# Mutations in a nanobody modelled against a Streptomyces DUF1857 protein

The target was a DUF1857 domain-containing protein from Streptomyces, possibly a single domain of it.

Target sequence: MAIIISHSALINDSTTDDQDGISYDALWETLIRKAEYPVDYVAQISECRIVERYPDGFLREAVFFGKDIVRERVTPRRDQWRIDFEVMDDPRFTAVINELDQDPEGRFRYTVSVVLSERSAKRITEVEGLLAETDAGVLETARQTAETLRKVTLDTAAA

The site combined a helical surface, bearing Arg119, Arg123, Glu133 and Glu140, with loop residues including Phe65, Arg92 and Phe93. The binder was a 121-residue nanobody, numbered sequentially along its chain.

Starting sequence: QVQLVESGGGLVQAGDSLRLSCAASGLTISDYNMGWFRQAPGREREFVASIRRSGTTIYGTDSVKGRFAISRDNAKNTMYLQMNSLKPEDTAVYYCAASSGGYFLLGFDYWGQGTQVTVSS

Backbone model:
């Protein structure tokens, strides 16, 4: 049984007028650039290269903290505002999913979902409190990514 | 080789304070999600606290959050757990741990050997 941890964060809030640069298309462009060129967006990624391109996506290798190499098959699905990352040979998780949608009030929302490996799922069930730590990590990522999407997308619109 | 070494455990009375240290070698603690776990005899291992690369601190339960404080000194490559208002229920072997890195820093793959904390009533 797969364990999936998901968190959403608002990209714009109800007290801010973001109509000048926030749209599905603009956010998608930013999210795709982040997937292809993560070094410019994700502080933890020190290097990234595209190993292979496919008709529906690409295989990337990203280096985290200058040491850990993570290979991901990236499949953008624009018709769903979703990017699937299949994580190759990682002991911690097997997939990451990025999604854009809107809440009932029309605010844009980013959702990250992390599919845990069987090893990680076992650890979370065996260690009291570890789910809370793991959940907080995914939530932190959701909030940081939403902030990055907002900032970069607005900056791009102003250029 | 990654090595995490705990120190600062001992026997104390209820209400006392202790400060645990975790000295790291083979990794730079500011690049990792660092954590404290504990295990009492006959019980499953329990998450106590973590300090993420971002500096955000996470605590496992409300009773710990009000009494324990995790911190780090990057210059000394050492993580700390300040434990105040200790209770007999805090008696356990305390382990420091580090995330192996990666996308979300999930999972703790590096572990110390543990330090005993015993709180008598």
């Amino acid at each position: 049984m797969a364990i999936i941890i998901s968190h959403s964060a608002l990209i714009n809030d109800s007290t801010t007028d973001d109509q000048d640069g926030i749209s599905y298309d603009a956010l998608w462009e930013t999210l795709i650039r982040k997937a292809e060129y993560p070094v410019d967006y994700v502080a933890q990624i020190s290097e990234c290269r595209i190993v292979e391109r496919y008709p529906d996506g690409f295989l990337r290798e990203a280096v985290f903290f200058g040491k850990d190499i993570v290979r991901e098959r990236v499949t953008p699905r624009r018709d769903q505002w979703r990017i699937d990352f299949e994580v190759m040979d990682d002991p911690r998780f097997t997939a990451v999913i990025n999604e854009l949608d809107q809440d009932p009030e029309g605010r844009f929302r980013y959702t990250v979902s992390v599919v845990l490996s069987e090893r990680s799922a076992k650890r979370i069930t065996e260690v009291e409190g570890l789910l809370a730590e793991t959940d907080a990590g995914v939530l932190e990522t959701a909030r940081q990514t939403a902030e990055t999407l907002r900032k970069v997308t607005l900056d791009t619109a102003a250029a | 080789q990654v090595q995490l070494v705990e120190s600062g455990g001992g026997l104390v009375q209820a209400g006392d304070s202790l400060r645990l240290s975790c000295a790291a070698s083979g990794l730079t603690i500011s690049d990792y999600n660092m954590g404290w776990f504990r295990q009492a005899p006959g019980r499953e291992r329990e998450f106590v606290a973590s300090i993420r690369r971002s500096g955000t601190t996470i605590y496992g339960t409300d009773s710990v959050k009000g009494r324990f404080a995790i911190s780090r000194d990057n210059a000394k490559n050492t993580m700390y757990l300040q434990m105040n208002s200790l209770k007999p229920e805090d008696t356990a072997v305390y382990y420091c741990a580090a995330s192996s890195g990666g996308y979300f820093l999930l999972g703790f793959d590096y572990w110390g050997q543990g330090t005993q904390v015993t709180v008598s009533s």

All structures, and every verdict on binding, were computed rather than measured. Each mutant was built on and compared with the best design so far, the incumbent.

## S50Y/F104Y

In the binder, Ser50 (CDR2) hydrogen-bonded to target Glu133, and Phe104 (CDR3) lay against target Phe93, Val96, Val112, Val114 and Thr141. The mutant's predicted affinity was far lower than the incumbent's. No reliable complex emerged. Tyrosine may have been too bulky at 50, or its hydroxyl unwelcome in the largely nonpolar surroundings of 104.

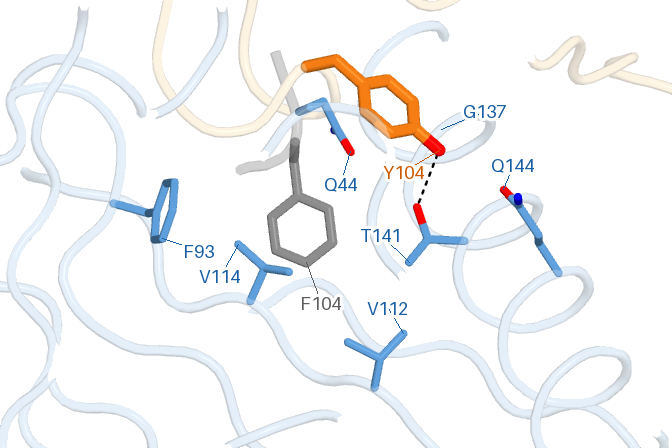
F104Y near target Phe93, Val112, Val114 and Thr141, with the old side chain gray, the new one orange and target residues blue. Dashes in these pictures mark polar contacts in a single prediction; the description keeps to bonds found in a majority of the models.

## R52K/D109W

Binder Arg52 (CDR2) formed salt bridges with target Glu133 and Glu140, and binder Asp109 (CDR3) with target Arg119 and Arg123. Per the model, the pair probably lowered affinity sharply. The binder could not be placed with confidence. Lysine keeps the charge but lacks arginine's broad hydrogen-bonding head, and tryptophan cannot form salt bridges, so either could have been responsible.

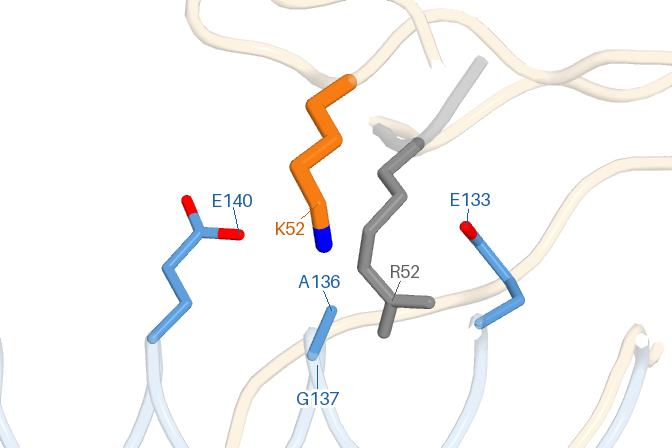
R52K beside target Glu133 and Glu140.

## S50F/F108I

Binder Ser50 bonded to target Glu133. Phe108 (CDR3) rested on target Leu130 and Glu133, its backbone hydrogen-bonding to Arg123. Following these mutations, the binder was expected to bind far less tightly, and its position was unresolved. A second aromatic had fared badly at 50, suggesting limited room, though neither was tested alone.

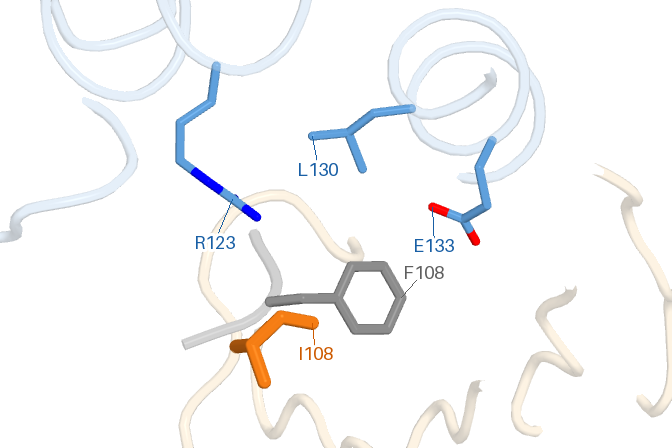
F108I near target Arg123, Leu130 and Glu133.

## S100R

Binder Ser100 (CDR3) only grazed target Asp68 and Arg92. With arginine there, predicted binding went down. Arg100 formed a salt bridge with target Asp68, but binder Asp31 and Leu105 lost their hold on target Phe65. The new ion pair apparently did not repay the disturbed packing.

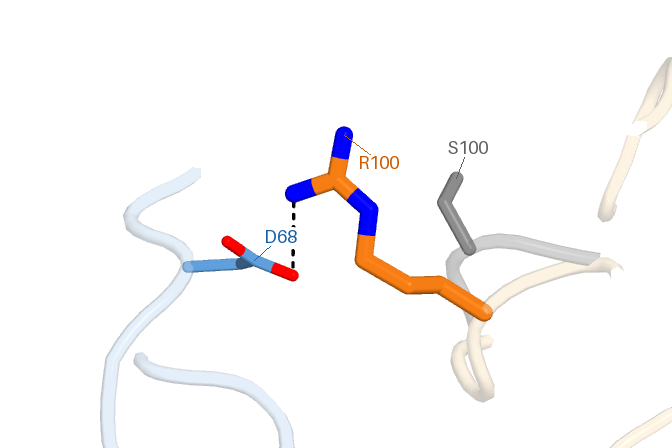
S100R and target Asp68, with the old binder laid onto the new pose.

## S100Y/G101Y

Next to the lightly engaged Ser100, binder Gly101 made a backbone hydrogen bond to target Arg92. The mutant was predicted to lose affinity. Tyr100 reached target Phe65 and Asp68, and Tyr101 reached Phe64, but the binder shifted, separating its Ser50 from target Glu133 and its Phe104 from Val96. Accommodating the rings probably cost more than they contributed.

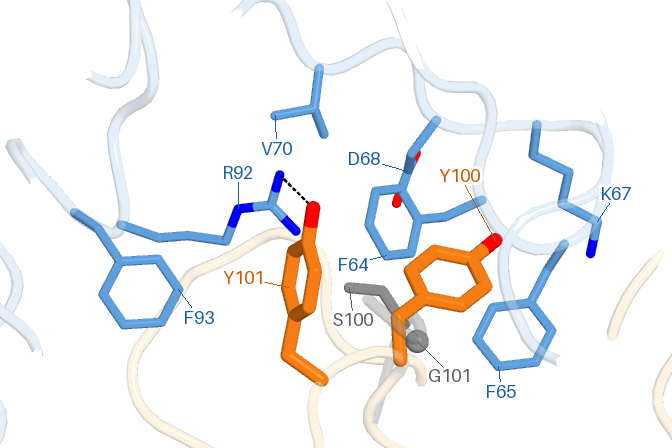
S100Y/G101Y near target Phe64, Phe65, Asp68 and Arg92, with the old binder overlaid on the new pose.

## G101I/L106P

In CDR3, Gly101 bonded to target Arg92, and Leu106 sat against target Phe93 and Thr134. Modelled affinity was much lower than the incumbent's, and no dependable structure resulted. Replacing glycine and introducing proline both restrict the backbone, which may have distorted the loop.

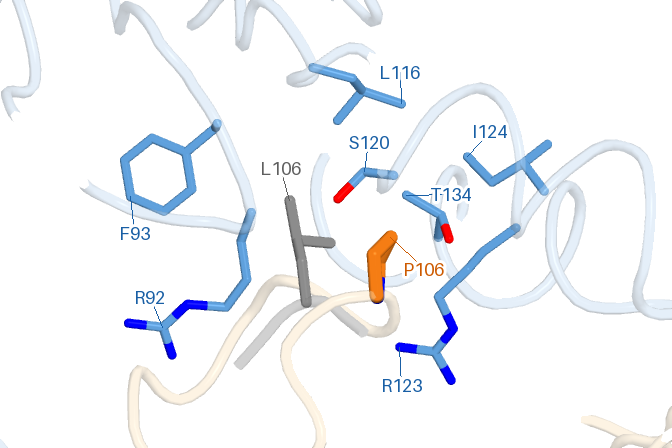
L106P near target Arg92, Phe93 and Thr134.

## R53I

Binder Arg53 (CDR2) brushed target Ala43, Gln44 and Phe65. According to the model, isoleucine probably left affinity about unchanged. Ile53 packed against target Phe65, but this peripheral contact seemed to add little, and the incumbent was retained.

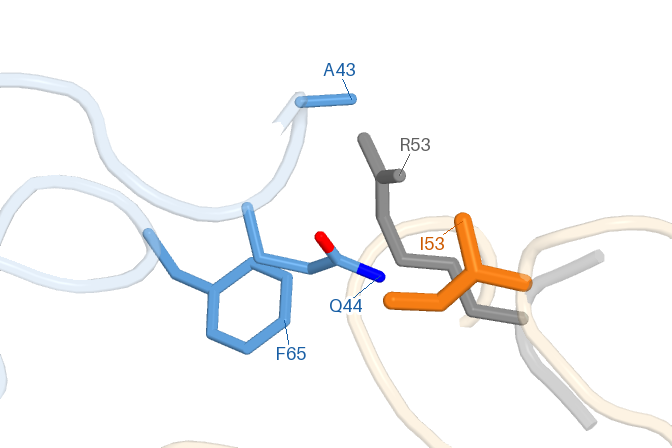
R53I beside target Ala43, Gln44 and Phe65.

## R52V/G107S

Binder Arg52 paired with target Glu133 and Glu140, while Gly107 (CDR3) scarcely reached target Arg123. After these mutations, much weaker binding was expected. The model found no convincing arrangement. Valine's lack of charge and reach at 52 was a plausible cause, although the serine's effect could not be separated.

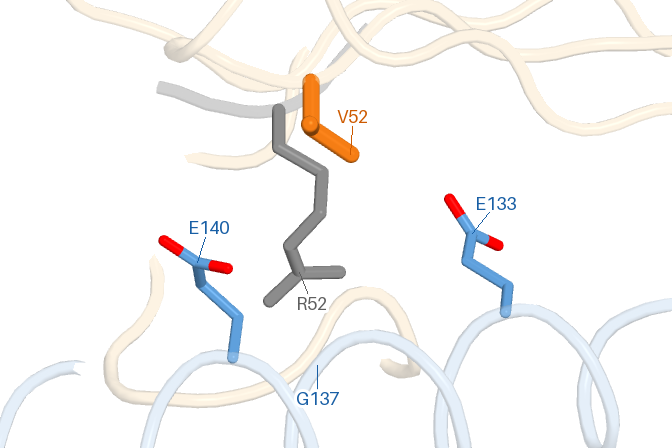
R52V near target Glu133, Gly137 and Glu140.

## G107W/D109G

Binder Gly107 lay at the fringe of target Arg123, and Asp109 formed salt bridges with target Arg119 and Arg123. Predicted binding fell. Trp107 packed on target Pro91, Arg92 and Arg123, but Gly109 made no lasting contact, and binder Asp31 and Leu105 left target Phe65. Added bulk may have been a poor exchange for a negative charge facing the arginines.

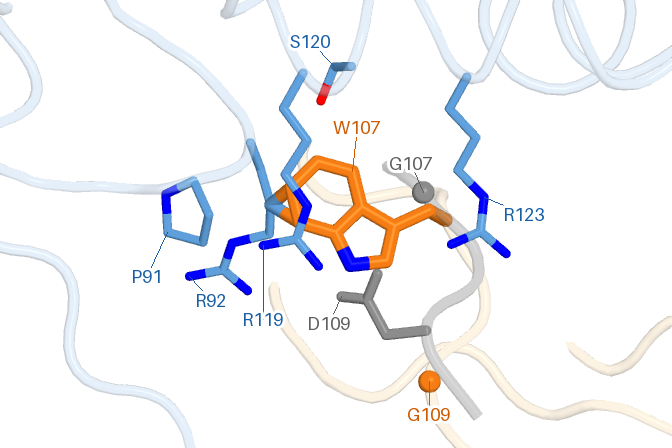
G107W/D109G near target Pro91, Arg92, Arg119 and Arg123.

## D31T/Y103F

Binder Asp31 (CDR1) touched target Phe65, and Tyr103 (CDR3) touched target Phe64, Phe93 and Val96. This mutant was expected to lose affinity. Thr31 and Phe103 kept those partners, with Phe103 adding target Glu72 and Phe85, while binder Leu105 lost Phe65. The contacts did not clearly explain the decline.

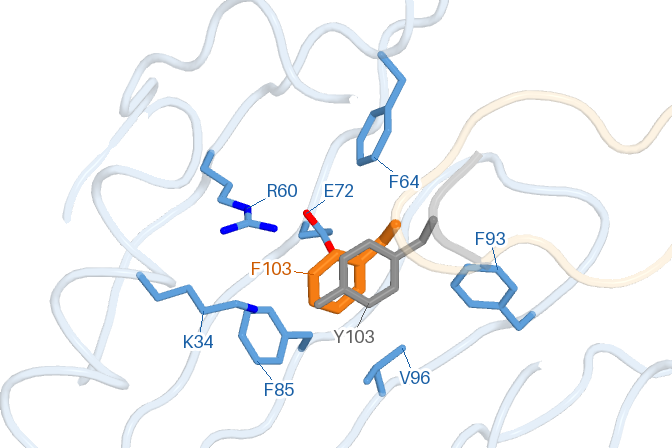
Y103F among target Phe64, Glu72, Phe85, Phe93 and Val96.

## G107D

Binder Gly107 had only marginal contact with target Arg123. Predicted affinity with aspartate was higher, and the mutant became the incumbent. Asp107 formed salt bridges with target Arg119 and Arg123 and packed against Arg92. Binder Phe47, Ile58 and Tyr103 gained contact with target Leu130, Ala132 and Thr141, respectively, although Gly101's bond to target Arg92 and the packing of Asp31 and Leu105 on Phe65 were lost. A carboxylate within this cluster of positive charges probably outweighed those losses.

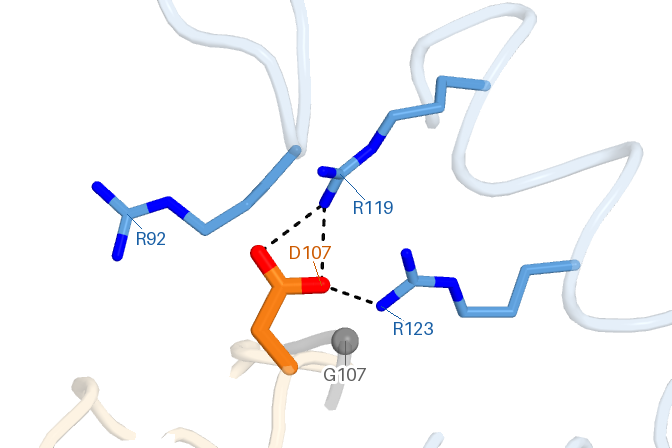
G107D with target Arg92, Arg119 and Arg123.

## S54M/S100F

In the new incumbent, Ser54 (CDR2) hydrogen-bonded to target Glu140, and Ser100 skimmed target Phe65 and Lys67. Per the model, these mutations probably reduced affinity. Met54 touched Glu140 without the bond, and Phe100 packed on target Ala43, Gln44 and Phe65. The binder moved, and its framework Phe37 and Glu46 lost contact with target Val127, Leu130 and Glu128. Either the missing bond or renewed bulk at 100 could account for the result.

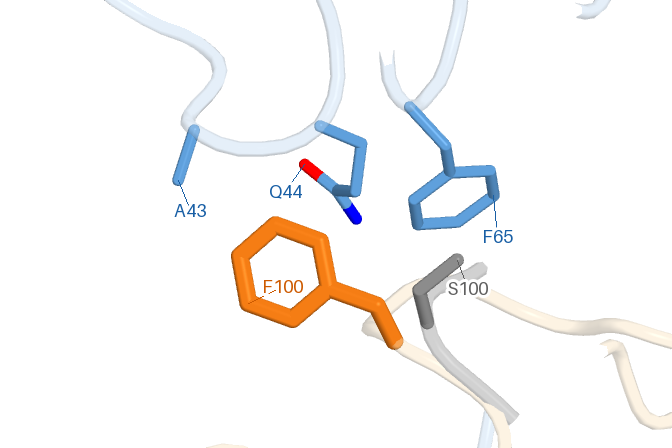
S100F near target Ala43, Gln44 and Phe65, with the old binder laid onto the new pose.

## S100T/D107Q

Binder Ser100 made little contact, whereas Asp107 paired with target Arg119 and Arg123. Following these mutations, the binder was predicted to bind far less tightly. Thr100 remained marginal. Gln107 hydrogen-bonded to target Arg92 but formed no salt bridges, and binder Phe37 and Leu105 lost target Leu130 and Arg92, respectively. Removal of the charge was the likelier cause, though it was not isolated.

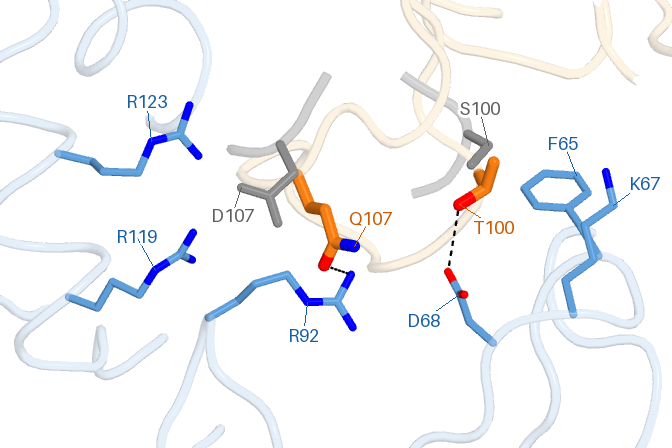
S100T/D107Q near target Phe65, Asp68, Arg92, Arg119 and Arg123.

## L106V/F108D

Binder Leu106 rested on target Thr134, and Phe108 no longer had a steady partner. Predicted binding went up, and this mutant replaced the incumbent. The binder settled into a different position, with Val106 against target Pro91 and Arg92 and Asp108 lacking stable contact. Binder Arg45 gained a backbone hydrogen bond with target Glu128, Thr56 bonded to Glu140, and Arg52 packed on Gly137, while some contacts with target Leu130 and Ala132 disappeared. The gain may have come from this repositioning, and neither mutation could be credited alone.

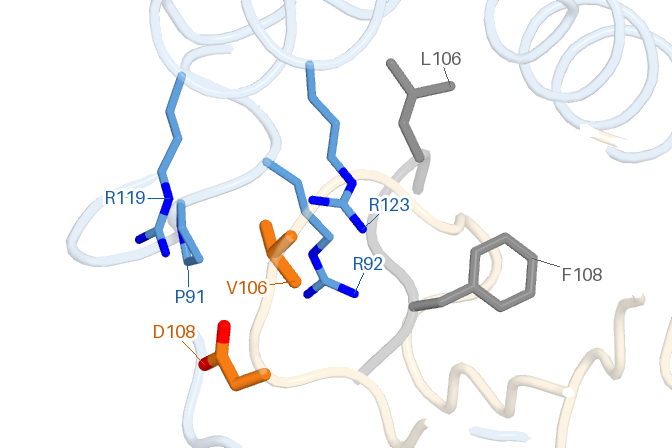
L106V/F108D near target Pro91, Arg92, Arg119 and Arg123, with the old binder overlaid on the new pose.

## R52N/Y110D

Binder Arg52 now lay against target Gly137 and formed a salt bridge with Glu140, while Tyr110 (CDR3) grazed target Lys67. The mutant was predicted to lose affinity and was set aside. Asn52 hardly reached Glu140, and Asp110 found no steady partner. Like the lysine and valine mutants, this suggested a preference for arginine at 52, although each carried a second mutation.

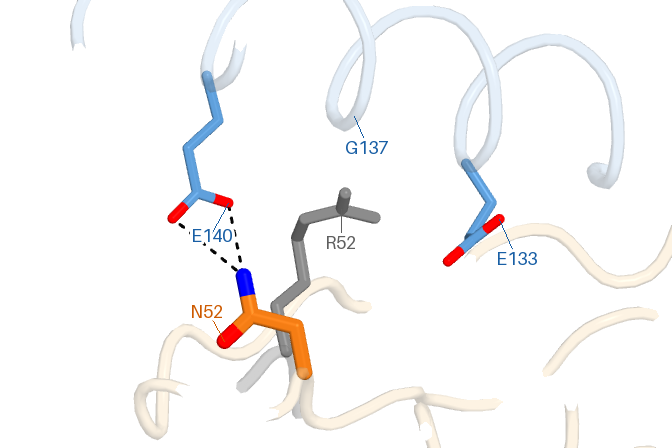
R52N near target Glu133, Gly137 and Glu140.

## T56L/V106S

Binder Thr56 (CDR2) hydrogen-bonded to target Glu140, and Val106 packed on target Pro91 and Arg92. Modelled affinity was higher than the incumbent's, and both mutations were kept. Leu56 packed against Glu140, Ser106 only brushed target Pro91 and Arg123, and binder Glu44 gained contact with target Glu126. Leucine may have covered the nonpolar stem of Glu140 usefully, but the contacts gave no clear explanation.

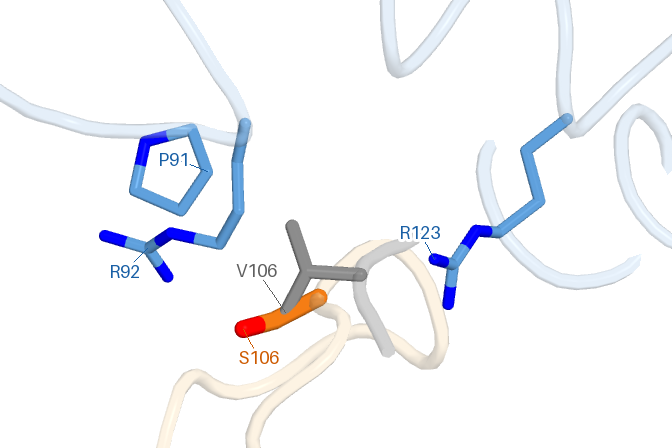
V106S near target Pro91, Arg92 and Arg123.

## Final design

The best design carried T56L/L106S/G107D/F108D and was predicted to bind far better than the start, with a confidently modelled interface.

Final sequence: QVQLVESGGGLVQAGDSLRLSCAASGLTISDYNMGWFRQAPGREREFVASIRRSGLTIYGTDSVKGRFAISRDNAKNTMYLQMNSLKPEDTAVYYCAASSGGYFLSDDDYWGQGTQVTVSS

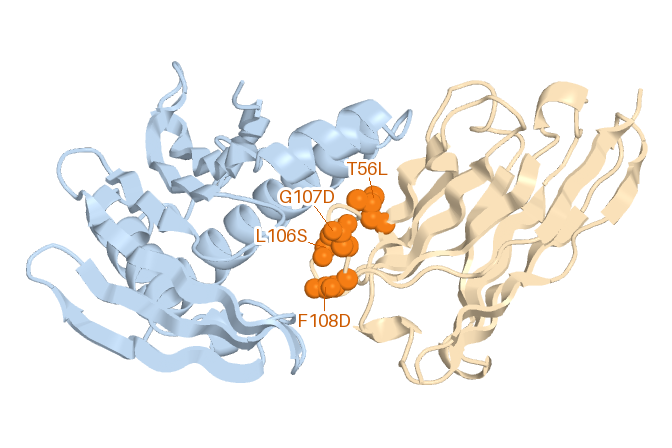
The final complex, with the target pale blue, the binder pale orange and side chains differing from the start as orange spheres.

## What the predictions favored

The predictions favored matching the target's charged patches. The clearest case was aspartate at binder position 107, facing target Arg119 and Arg123. On the acidic side, they favored retaining binder Arg52 against target Glu140, with small hydrogen-bonding serines at 50 and 54 serving Glu133 and Glu140.

Nonpolar packing in the final model came from binder Tyr103 and Leu105 around target Phe93, and from Leu56 and Ile58 along the helix. Framework Phe37, Arg45 and Phe47 held target Val127 to Gly129, partly through backbone hydrogen bonds. Position 106 tolerated a small residue, and 108 did not need an aromatic, although binder Asp108 lay near the like charge of target Asp68.

Mutants that enlarged Ser100 or Gly101, put an aromatic at 50 or proline at 106, or replaced Arg52, Asp107 or Asp109 all had lower predicted affinity, though most of this evidence came from paired mutations. A new local contact was often not enough when existing contacts were lost elsewhere.